# Reading an antibody interface on citrate lyase ACP, edit by edit

Target, citrate lyase acyl carrier protein (ACP) from Bacillota: MIGTAGKENKQDCLVRVEIKKEGGIEVSLKSSVGKLFGNQMKRAAAEAADELEVMHAYIEIIDDGSFDYAIKARTKTAIKRAGRGQN

Starting design, an antibody Fv with heavy and light chains: VH: QVQLQQSGAELVKPGASVKISCKASGYTFTNQPMNWVKQRPGKGLEWIGQIFLLRGIINYNGKFKGKATLTADKSSSTAYMQFSSLTSEDSAVYFCARHHSSSTPWIEYWGQGTTLTVSS VL: DIQMTQTTSSLSASLGDRVSISCRASQDVAELLNWYQQKPDGTVKLLIHYASKLHSGVPSRFSGSGFGTDYSLTITNLEQEDIATYFCQQAFSPQLTFGAGTKLEIK

Backbone model:
């Protein structure tokens, strides 16, 4: 089950979430500021999964100048979209 | 005590440029994002853009891209907003406003506002 | 851009009343929704952040609620000092947007 949120634009981030049956939370980040701030950006995504009680997911983030609060919000939206199965 | 002190009112002619300042105190200036907001009489608030020196990020509302230029001087803890090619539609009160932090979605500290009047 | 709609531009109420101010987003903003108060002198203050979290120092007669696209600010026990214009603002999009404001007057 896969959901996406956001845009691959300057000032924004695109988040893709694949819900899994096992393996815990794995976060992949590509960001213009990832060298210095990548760990806290990944933590924001992991917090979104934790708050929605998602135990297993692959979270892929493409960021260009967004903030940690936006990453968290887009991850939550992507998880909700993946949970609908569309879906 | 976080304080944001803006420069005084400006009266300018159409076509001119103006630079409004916002001097910050009470925190490490480079470590928090600074926003600029426009308010025309009888209108709501419009976000212009933000500057975050620590991360090297400057973001603009697309409506103001090419119109406003955001800069900052680390040594004086001062943010600047420069407008070019001014028209009467630019007459407004302009606020600098700082997020609580880069990890929070709310603006917590507001400057007193700077009135800009564009008149022939 | 995410449009923020406050359909009520002006509201009159009496001291001690309970009032609610509505704010609708053109899309889900995931509770990244803030409320600000602008006093008649132009001073702007944060009241509510993250849809329902009362900011430090704000009287408990203020409260916020909502999720998805629909949010509200409630003021109980209305006081004279509550004369102001109230703005909602979303921070879900990198293009931050505000509602047009609701002016509260005491009759």
């Amino acid at each position: 089950m896969i959901g996406t949120a956001g845009k691959e634009n300057k000032q924004d981030c695109l988040v893709r979430v694949e819900i899994k049956k096992e393996g815990g939370i794995e976060v992949s980040l590509k960001s213009s500021v990832g060298k210095l701030f990548g760990n806290q950006m990944k933590r924001a995504a992991a917090e979104a999964a934790d708050e929605l009680e998602v135990m297993h997911a692959y979270i892929e983030i493409i960021d260009d100048g967004s903030f940690d609060y936006a990453i968290k919000a887009r991850t939550k939206t992507a998880i909700k979209r993946a949970g609908r199965g569309q879906n | 005590q976080v304080q944001l002190q803006q420069s005084g009112a400006e009266l300018v002619k159409p076509g001119a440029s103006v630079k409004i300042s916002c001097k910050a105190s009470g925190y490490t200036f480079t470590n928090q994002p600074m926003n600029w907001v426009k308010q025309r009489p009888g209108k709501g608030l419009e976000w212009i853009g933000q500057i975050f020196l620590l991360r090297g990020i400057i973001n603009y509302n697309g409506k103001f891209k090419g119109k406003a230029t955001l800069t900052a001087d680390k040594s004086s803890s001062t943010a600047y907003m420069q407008f070019s090619s001014l028209t009467s539609e630019d007459s407004a009160v302009y606020f600098c406003a700082r997020h609580h932090s880069s990890s929070t979605p709310w603006i917590e500290y507001w400057g007193q506002g700077t009135t800009l009047t564009v008149s022939s | 851009d995410i449009q923020m709609t406050q359909t009520t531009s002006s509201l009159s109420a009496s001291l001690g009343d309970r009032v609610s101010i509505s704010c609708r987003a053109s899309q889900d903003v995931a509770e990244l929704l803030n409320w600000y108060q602008q006093k008649p002198d132009g001073t702007v203050k944060l009241l509510i952040h993250y849809a329902s979290k009362l900011h430090s120092g704000v009287p408990s007669r203020f409260s916020g609620s909502g999720f998805g696209t629909d949010y509200s600010l409630t003021i109980t026990n209305l006081e004279q000092e509550d004369i102001a214009t109230y703005f909602c603002q979303q921070a879900f999009s990198p293009q931050l947007t505000f509602g047009a404001g609701t002016k509260l007057e005491i009759k």

Every structure and every effect here is computed by a structure prediction model; nobody has measured binding. Residues are numbered sequentially along each chain.

The site on the target joins loop residues around Gly65 and Phe67 to helical residues Phe37, Tyr69, Ala73 and Arg74, with Gln11 on a nearby strand. In the starting design, the heavy chain lies over Phe67, Phe37 and Tyr69, while the light chain reaches Ala73, Arg74 and the Gln11 region. This design is the first baseline. An edit joins the baseline only when predicted binding improves.

## Heavy p.Pro105Phe

Q: Heavy Pro105, in CDR-H3, rests against target Tyr69. What happens when p.Pro105Phe puts a large aromatic ring there?

A: Predicted binding is greatly reduced, and the baseline stays. The model gives no pose firm enough to read new contacts. Phe is much bulkier than Pro, so it may simply not fit against Tyr69.

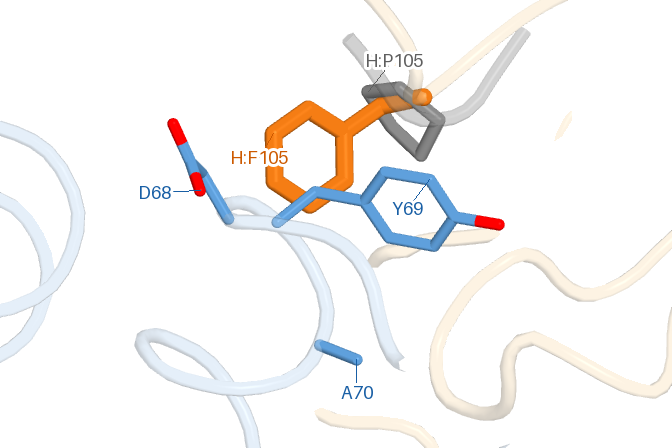
Heavy p.Pro105Phe near target Asp68, Tyr69 and Ala70, laid onto the earlier design's pose, with the old side chain gray, the new one orange and the target blue. Each close-up shows one of several predicted models, with close polar atoms joined by dashes; some don't hold up in repeat predictions, and the text doesn't count them.

## Light p.Pro94Arg

Q: Light Pro94, in CDR-L3, sits against target Gln11 and Asp12. Could the positive charge of p.Pro94Arg find a partner in acidic Asp12?

A: The model does not support that idea: predicted binding is greatly reduced. The new pose is too uncertain to show where Arg goes. A long, charged side chain is probably a poor substitute for compact, nonpolar Pro here.

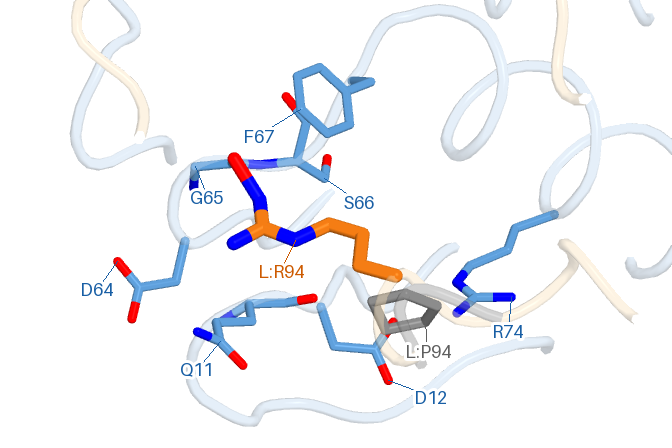
Light p.Pro94Arg with target residues including Gln11, Asp12, Phe67 and Arg74.

## Heavy p.Arg55Tyr, heavy p.Asn59Phe and light p.Leu96Gly

Q: Heavy Arg55 and Asn59 both belong to CDR-H2. Arg55 lies against target Phe37 and forms a salt bridge with Asp68; Asn59 touches Gln11, and its side chain hydrogen-bonds to the backbone of Gly65. Light Leu96, in CDR-L3, makes only slight contact with Tyr69. What if all three change, two to aromatics and one to Gly?

A: Predicted binding is greatly reduced against the same baseline, and no replacement contact can be read with confidence. The edits remove a charge and a polar side chain that the baseline uses, which may contribute, but the design cannot say which edit matters most.

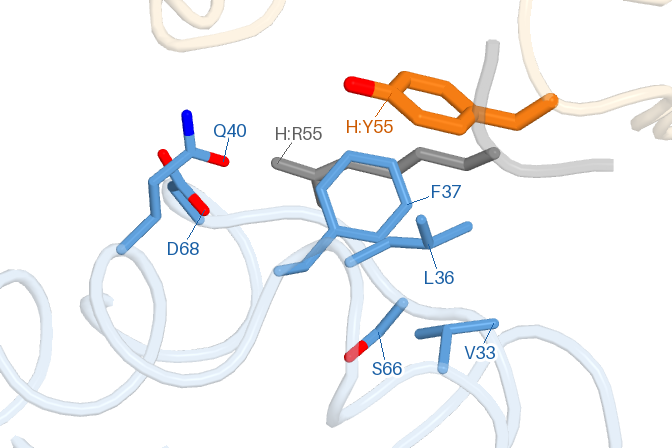
Heavy p.Arg55Tyr with target residues including Phe37, Gln40 and Asp68.

## Heavy p.Ile57Met, heavy p.Asn59Ile and light p.Leu32Ile

Q: Heavy Ile57, in CDR-H2, covers target Gly65 and Phe67, with Asn59 bonded to Gly65 nearby. Light Leu32, in CDR-L1, sits on Ala73. Do three nonpolar replacements serve as well?

A: Predicted binding is reduced, though less severely than in the previous design. The contacts around the new residues remain unresolved. Ile cannot make the side-chain hydrogen bond that Asn59 offers, a plausible part of the loss, but the three effects are not separated.

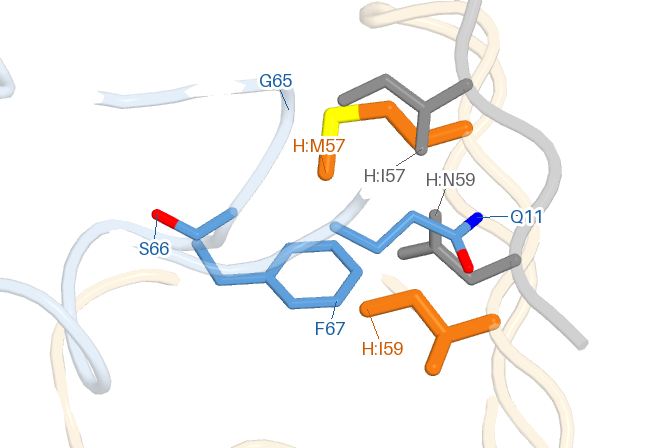
Heavy p.Ile57Met and p.Asn59Ile near target Gln11, Gly65, Ser66 and Phe67.

## Heavy p.Ile57Leu, heavy p.Ser103Thr and light p.Leu32Met

Q: The baseline is still the starting design. Heavy Ile57 covers Gly65 and Phe67, heavy Ser103 in CDR-H3 just grazes Asp68 and Tyr69, and light Leu32 meets Ala73. How much can three conservative edits matter?

A: Enough that predicted binding is reduced. With no dependable pose for the edited residues, the contacts do not explain why, and the blame cannot be assigned to one position.

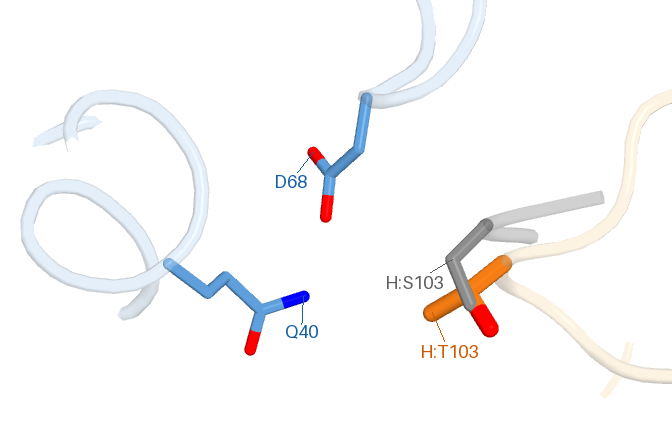
Heavy p.Ser103Thr near target Gln40 and Asp68, laid onto the earlier design's pose.

## Light p.Ala30Glu

Q: Light Ala30, in CDR-L1, has no steady contact with the target. Does p.Ala30Glu, a negative charge facing a helix that carries Lys and Arg, bring a gain?

A: Predicted binding is essentially unchanged, so the edit is not carried forward. Glu30 does gain a hydrogen bond to target Thr77 and a salt bridge with Lys80. Perhaps the cost of burying or ordering a charged side chain offsets these contacts; new bonds alone do not guarantee a predicted gain.

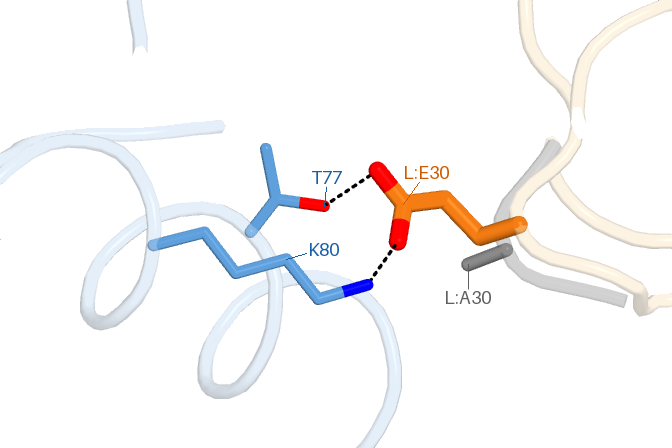
Light p.Ala30Glu near target Thr77 and Lys80.

## Heavy p.Arg55Gln

Q: Heavy Arg55 returns, this time alone. It touches Phe37 and pairs with Asp68. Is the polar but neutral side chain of p.Arg55Gln enough?

A: Predicted binding is reduced, and the baseline keeps Arg. The model is unsure of Gln55's placement. Gln has no charge with which to form the salt bridge to Asp68, a likely reason for the loss.

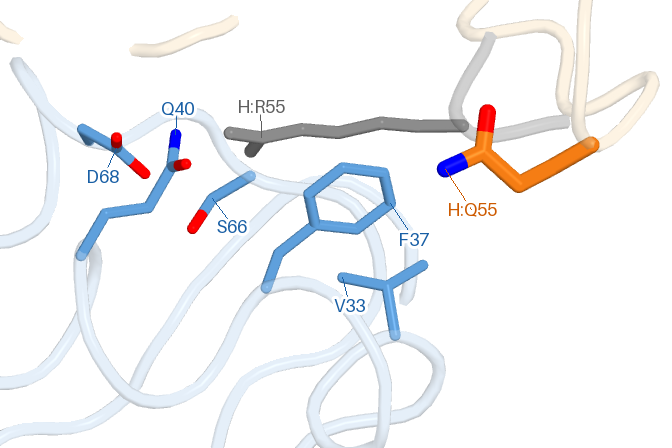
Heavy p.Arg55Gln with target residues including Phe37, Gln40 and Asp68, laid onto the earlier design's pose.

## Heavy p.Pro33Ile, heavy p.His99Gly and light p.Phe92Val

Q: Heavy Pro33, in CDR-H1, contacts target Phe67, and heavy His99, in CDR-H3, contacts Tyr69. Light Phe92, in CDR-L3, covers Ala73, while its backbone hydrogen-bonds to Arg74. What follows when two of these side chains shrink and Pro33 becomes Ile?

A: Predicted binding is greatly improved, and all three edits enter the baseline. The pose shifts. Ile33 and Gly99 show no steady contact, while Val92 now rests on Arg74. Heavy Gln50, Leu54 and Ile57 lose contacts with Phe67, Phe37 and Gly65, respectively. In exchange, light Asp28 forms a backbone hydrogen bond to Arg74 and a salt bridge with Arg81, and light Ala30 reaches Ala73. Smaller side chains may let the light chain settle closer, but the credit belongs to the group.

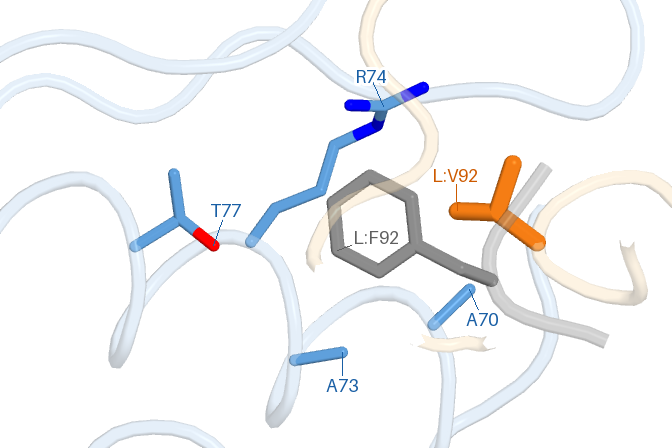
Light p.Phe92Val near target Ala70, Ala73, Arg74 and Thr77.

## Heavy p.Gly99Pro, light p.Ala30Glu and light p.Ser52Asp

Q: In the new baseline, heavy Gly99 and light Ser52, in CDR-L2, have no steady target contact, but light Ala30 now lies against Ala73 and Arg74. What do a rigid Pro and two acidic residues do?

A: Predicted binding is greatly reduced. No trustworthy contacts emerge at the three positions, so neither the acids nor Pro can be singled out. Glu30, neutral in its effect on the earlier baseline, is not tested alone in this one.

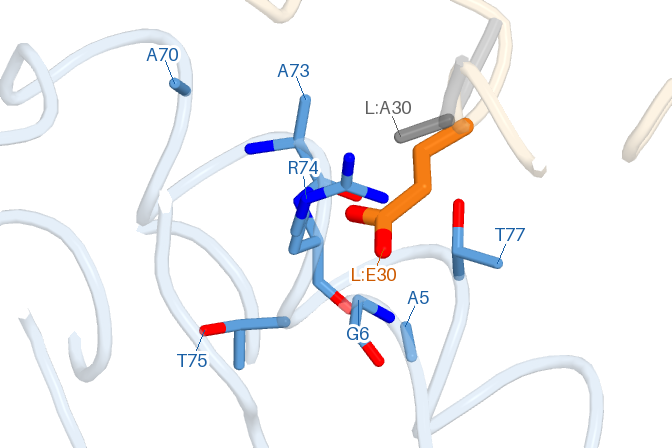
Light p.Ala30Glu with target residues including Ala73, Arg74 and Thr77, laid onto the earlier design's pose.

## Light p.Asp28Thr, light p.Leu32Asp and light p.Tyr50Ile

Q: Three light-chain residues change together. Asp28 holds Arg74 through its backbone and Arg81 through a salt bridge; Leu32 lies against Tyr69 and Ala73; Tyr50, in CDR-L2, also meets Ala73. Can the interface absorb this?

A: Not according to the model: predicted binding is greatly reduced, and the new contacts cannot be defined. Removing the charge at 28 and placing one at nonpolar Leu32's position are both plausible problems, though this design does not separate them.

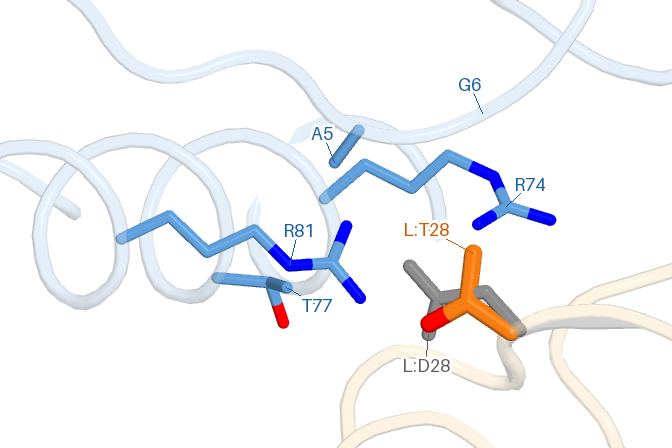
Light p.Asp28Thr with target residues including Arg74, Thr77 and Arg81, laid onto the earlier design's pose.

## Light p.Asp28Asn

Q: Here Asp28 changes alone, to a residue of almost the same size. Is shape enough, or does the charge facing Arg81 matter?

A: Predicted binding is greatly reduced, even for so small an edit. The modelled pose is not firm enough to list Asn28's contacts. Since Asn is neutral, the lost negative charge is the likeliest cause.

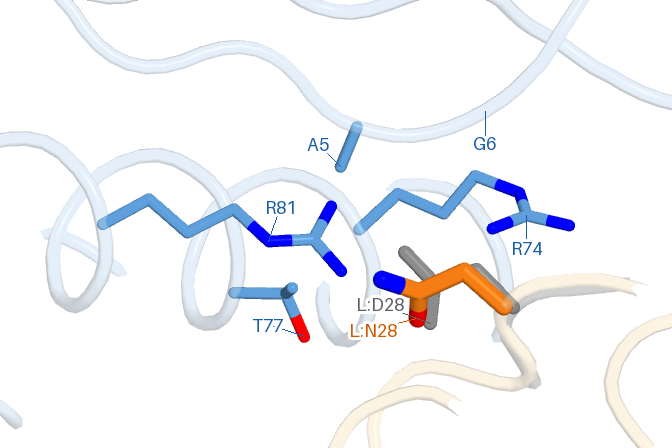
Light p.Asp28Asn with target residues including Arg74, Thr77 and Arg81, laid onto the earlier design's pose.

## Heavy p.Ser103Tyr, heavy p.Pro105Glu and light p.Tyr50Leu

Q: Heavy Ser103 makes slight contact with Tyr69, heavy Pro105 rests on the same Tyr69, and light Tyr50 covers Ala73. Would a larger, more polar CDR-H3 build a better interface?

A: It builds a busier one, yet predicted binding is greatly reduced. Tyr103 hydrogen-bonds to Gln40 and Asp68 and also touches Ala44; Glu105 forms a salt bridge with Lys76; Leu50 moves to Leu52. As the pose shifts, light Asp28 trades its Arg74 backbone bond for a salt bridge with Arg84, Glu31 also pairs with Arg84, and Ala30 leaves Ala73 and Arg74 for Thr77. The gains may not repay the contacts given up.

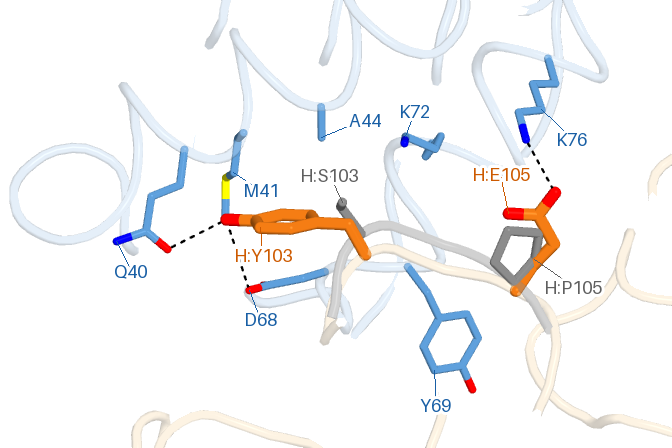
Heavy p.Ser103Tyr and p.Pro105Glu with target residues including Gln40, Asp68, Tyr69 and Lys76, the old binder laid onto the new pose.

## Light p.Tyr50Phe

Q: Light Tyr50 contacts Ala73. If only its hydroxyl is removed, by p.Tyr50Phe, does the aromatic ring suffice?

A: Predicted binding is reduced. Phe50 makes only faint contact with Ala73 and Lys76, and light Val92 loses its contact with Arg74. The ring remains, so the polar hydroxyl probably helps hold this region in place.

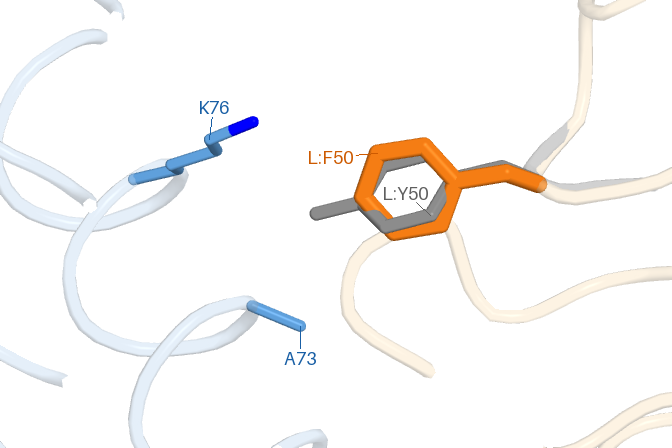
Light p.Tyr50Phe near target Ala73 and Lys76.

## Light p.Ala30Gly

Q: Light Ala30 touches Ala73 and Arg74 in the current baseline. Can p.Ala30Gly do without that single methyl group?

A: Predicted binding is greatly reduced, and the pose around Gly30 is uncertain. Gly offers no side chain for contact and makes the loop more flexible, which may explain the loss.

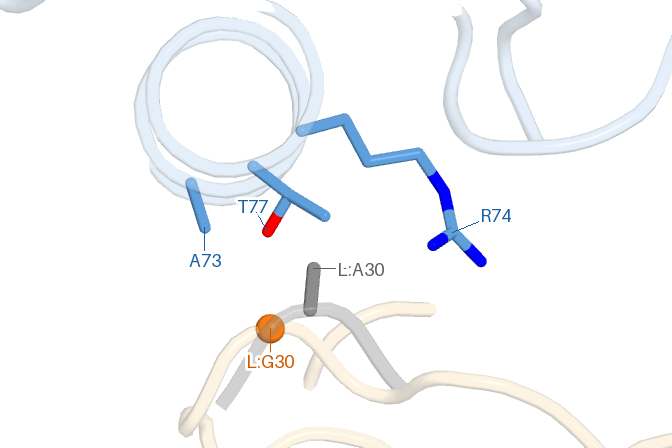
Light p.Ala30Gly near target Ala73, Arg74 and Thr77.

## Light p.Val92Phe

Q: This edit restores the starting residue at light 92 while keeping heavy Ile33 and Gly99. Val92 sits on Arg74. Does the larger ring now help?

A: Predicted binding is reduced. Phe92 regains Ala73 and its backbone bond to Arg74, and heavy Gln50, Leu54 and Ile57 recover their old contacts. But light Asp28 loses both its backbone bond to Arg74 and its salt bridge with Arg81, and Ala30 leaves Ala73. The smaller Val appears to favor the pose in which those light-chain contacts form.

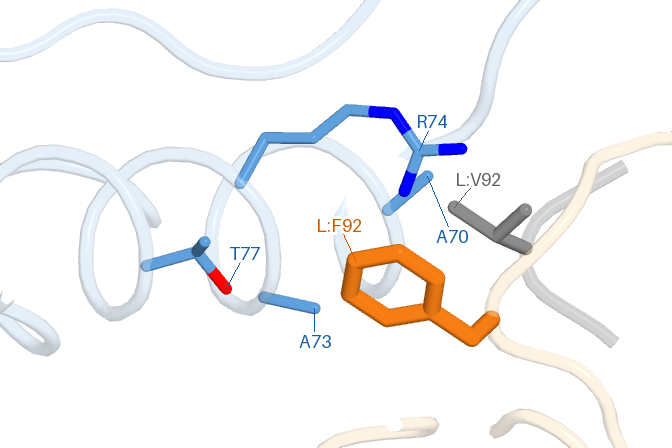
Light p.Val92Phe near target Ala70, Ala73, Arg74 and Thr77.

## Heavy p.Thr104Arg

Q: Heavy Thr104, in CDR-H3, only skims Tyr69. With so little at stake, is p.Thr104Arg harmless?

A: Predicted binding is greatly reduced, although Arg104 makes the same slight contact with Tyr69. The listed contacts do not explain the size of the drop.

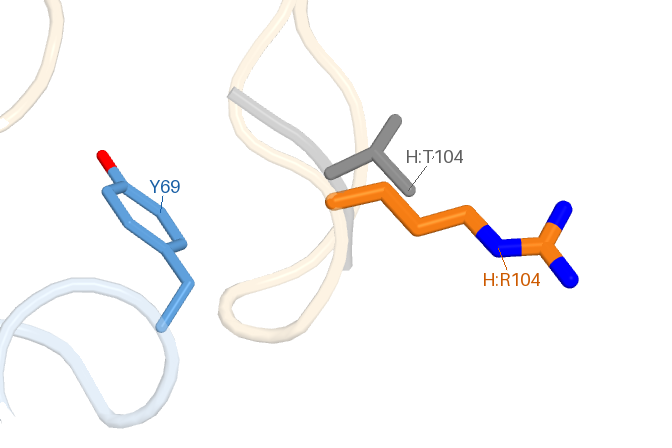
Heavy p.Thr104Arg near target Tyr69.

## Light p.Ala30Ser

Q: Light Ala30 again, still against Ala73 and Arg74. What does the small polar group of p.Ala30Ser add?

A: Predicted binding is improved, and Ser30 joins the baseline. It keeps both old contacts and adds hydrogen bonds to Arg74 and Thr77. A small side chain that can also hydrogen-bond seems to suit this spot.

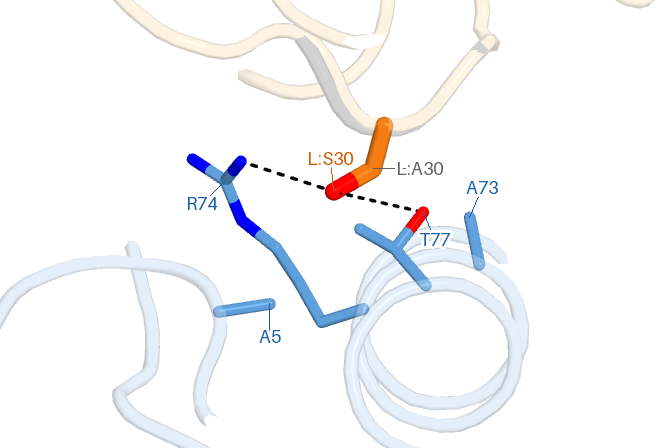
Light p.Ala30Ser near target Ala5, Ala73, Arg74 and Thr77.

## Heavy p.Ile33Met, heavy p.Pro105Gln and light p.Leu32Met

Q: In this baseline heavy Ile33 contacts Phe67, heavy Pro105 contacts Tyr69, and light Leu32 contacts Tyr69 and Ala73. Can longer, more flexible side chains do the same work?

A: Predicted binding is reduced, even though all those contacts persist. Gln105 adds a hydrogen bond to Tyr69 and heavy Arg55 reaches Phe67, while light Tyr50 loses Ala73. Greater flexibility may carry a cost, but the three edits cannot be told apart.

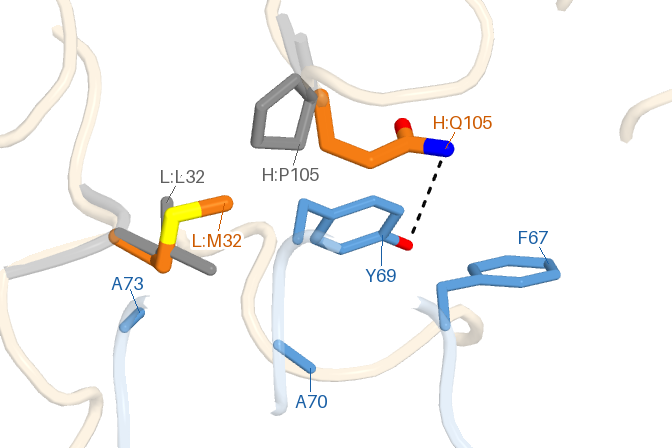
Light p.Leu32Met and heavy p.Pro105Gln near target Phe67, Tyr69, Ala70 and Ala73.

## What this target wants from a binder

The last baseline is the overall best. It carries heavy p.Pro33Ile and p.His99Gly with light p.Phe92Val and p.Ala30Ser; its predicted binding is greatly improved over the start, and its modelled interface is moderately confident.

Final design: VH: QVQLQQSGAELVKPGASVKISCKASGYTFTNQIMNWVKQRPGKGLEWIGQIFLLRGIINYNGKFKGKATLTADKSSSTAYMQFSSLTSEDSAVYFCARGHSSSTPWIEYWGQGTTLTVSS VL: DIQMTQTTSSLSASLGDRVSISCRASQDVSELLNWYQQKPDGTVKLLIHYASKLHSGVPSRFSGSGFGTDYSLTITNLEQEDIATYFCQQAVSPQLTFGAGTKLEIK

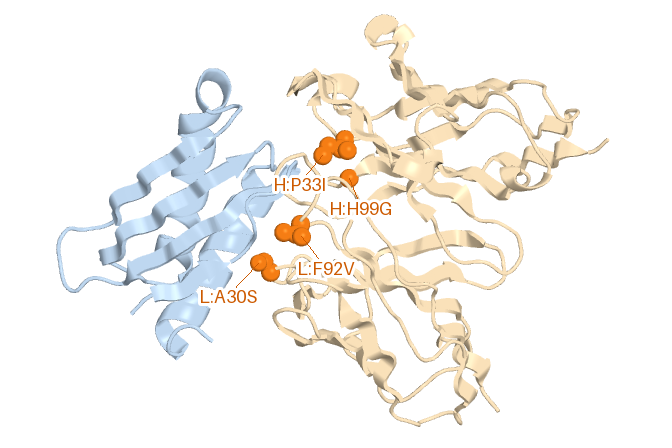
The whole final complex, with the target pale blue, the binder pale orange and the side chains that differ from the start shown as orange spheres.

The predictions favor a light chain that meets the basic helix with a precise mix of charge, polarity and small size. Position 28 wants Asp, facing Arg74 and Arg81; neutral Asn alone is enough to cut predicted binding greatly. Position 30 wants Ser, which touches Ala73 and Arg74 and hydrogen-bonds to Arg74 and Thr77. Gly fares far worse there than Ala, and Glu brings no gain in the starting design. Position 92 favors Val over Phe in the improved pose, and position 50 favors Tyr over Phe. Leu32 fits nonpolar Ala73 and Tyr69, but its replacements are tested only alongside other edits. Pro94 is preferred to Arg.

On the heavy chain, the predictions favor keeping Pro105 against Tyr69 rather than a bulky Phe, and avoiding Arg at 104. Arg55 is preferred to Gln, though in the final design its listed contact is Phe37, not a salt bridge with Asp68. Ile33 meets Phe67 and Gly99 leaves space, but their separate contributions remain unknown. Asn59, which hydrogen-bonds to Gln11 in the final design, and Ile57 have no replacement tested alone.

The broader lesson is to protect the contacts that work together. Here, extra bonds do not ensure stronger predicted binding, especially when gaining them moves the light chain away from Ala73 and Arg74.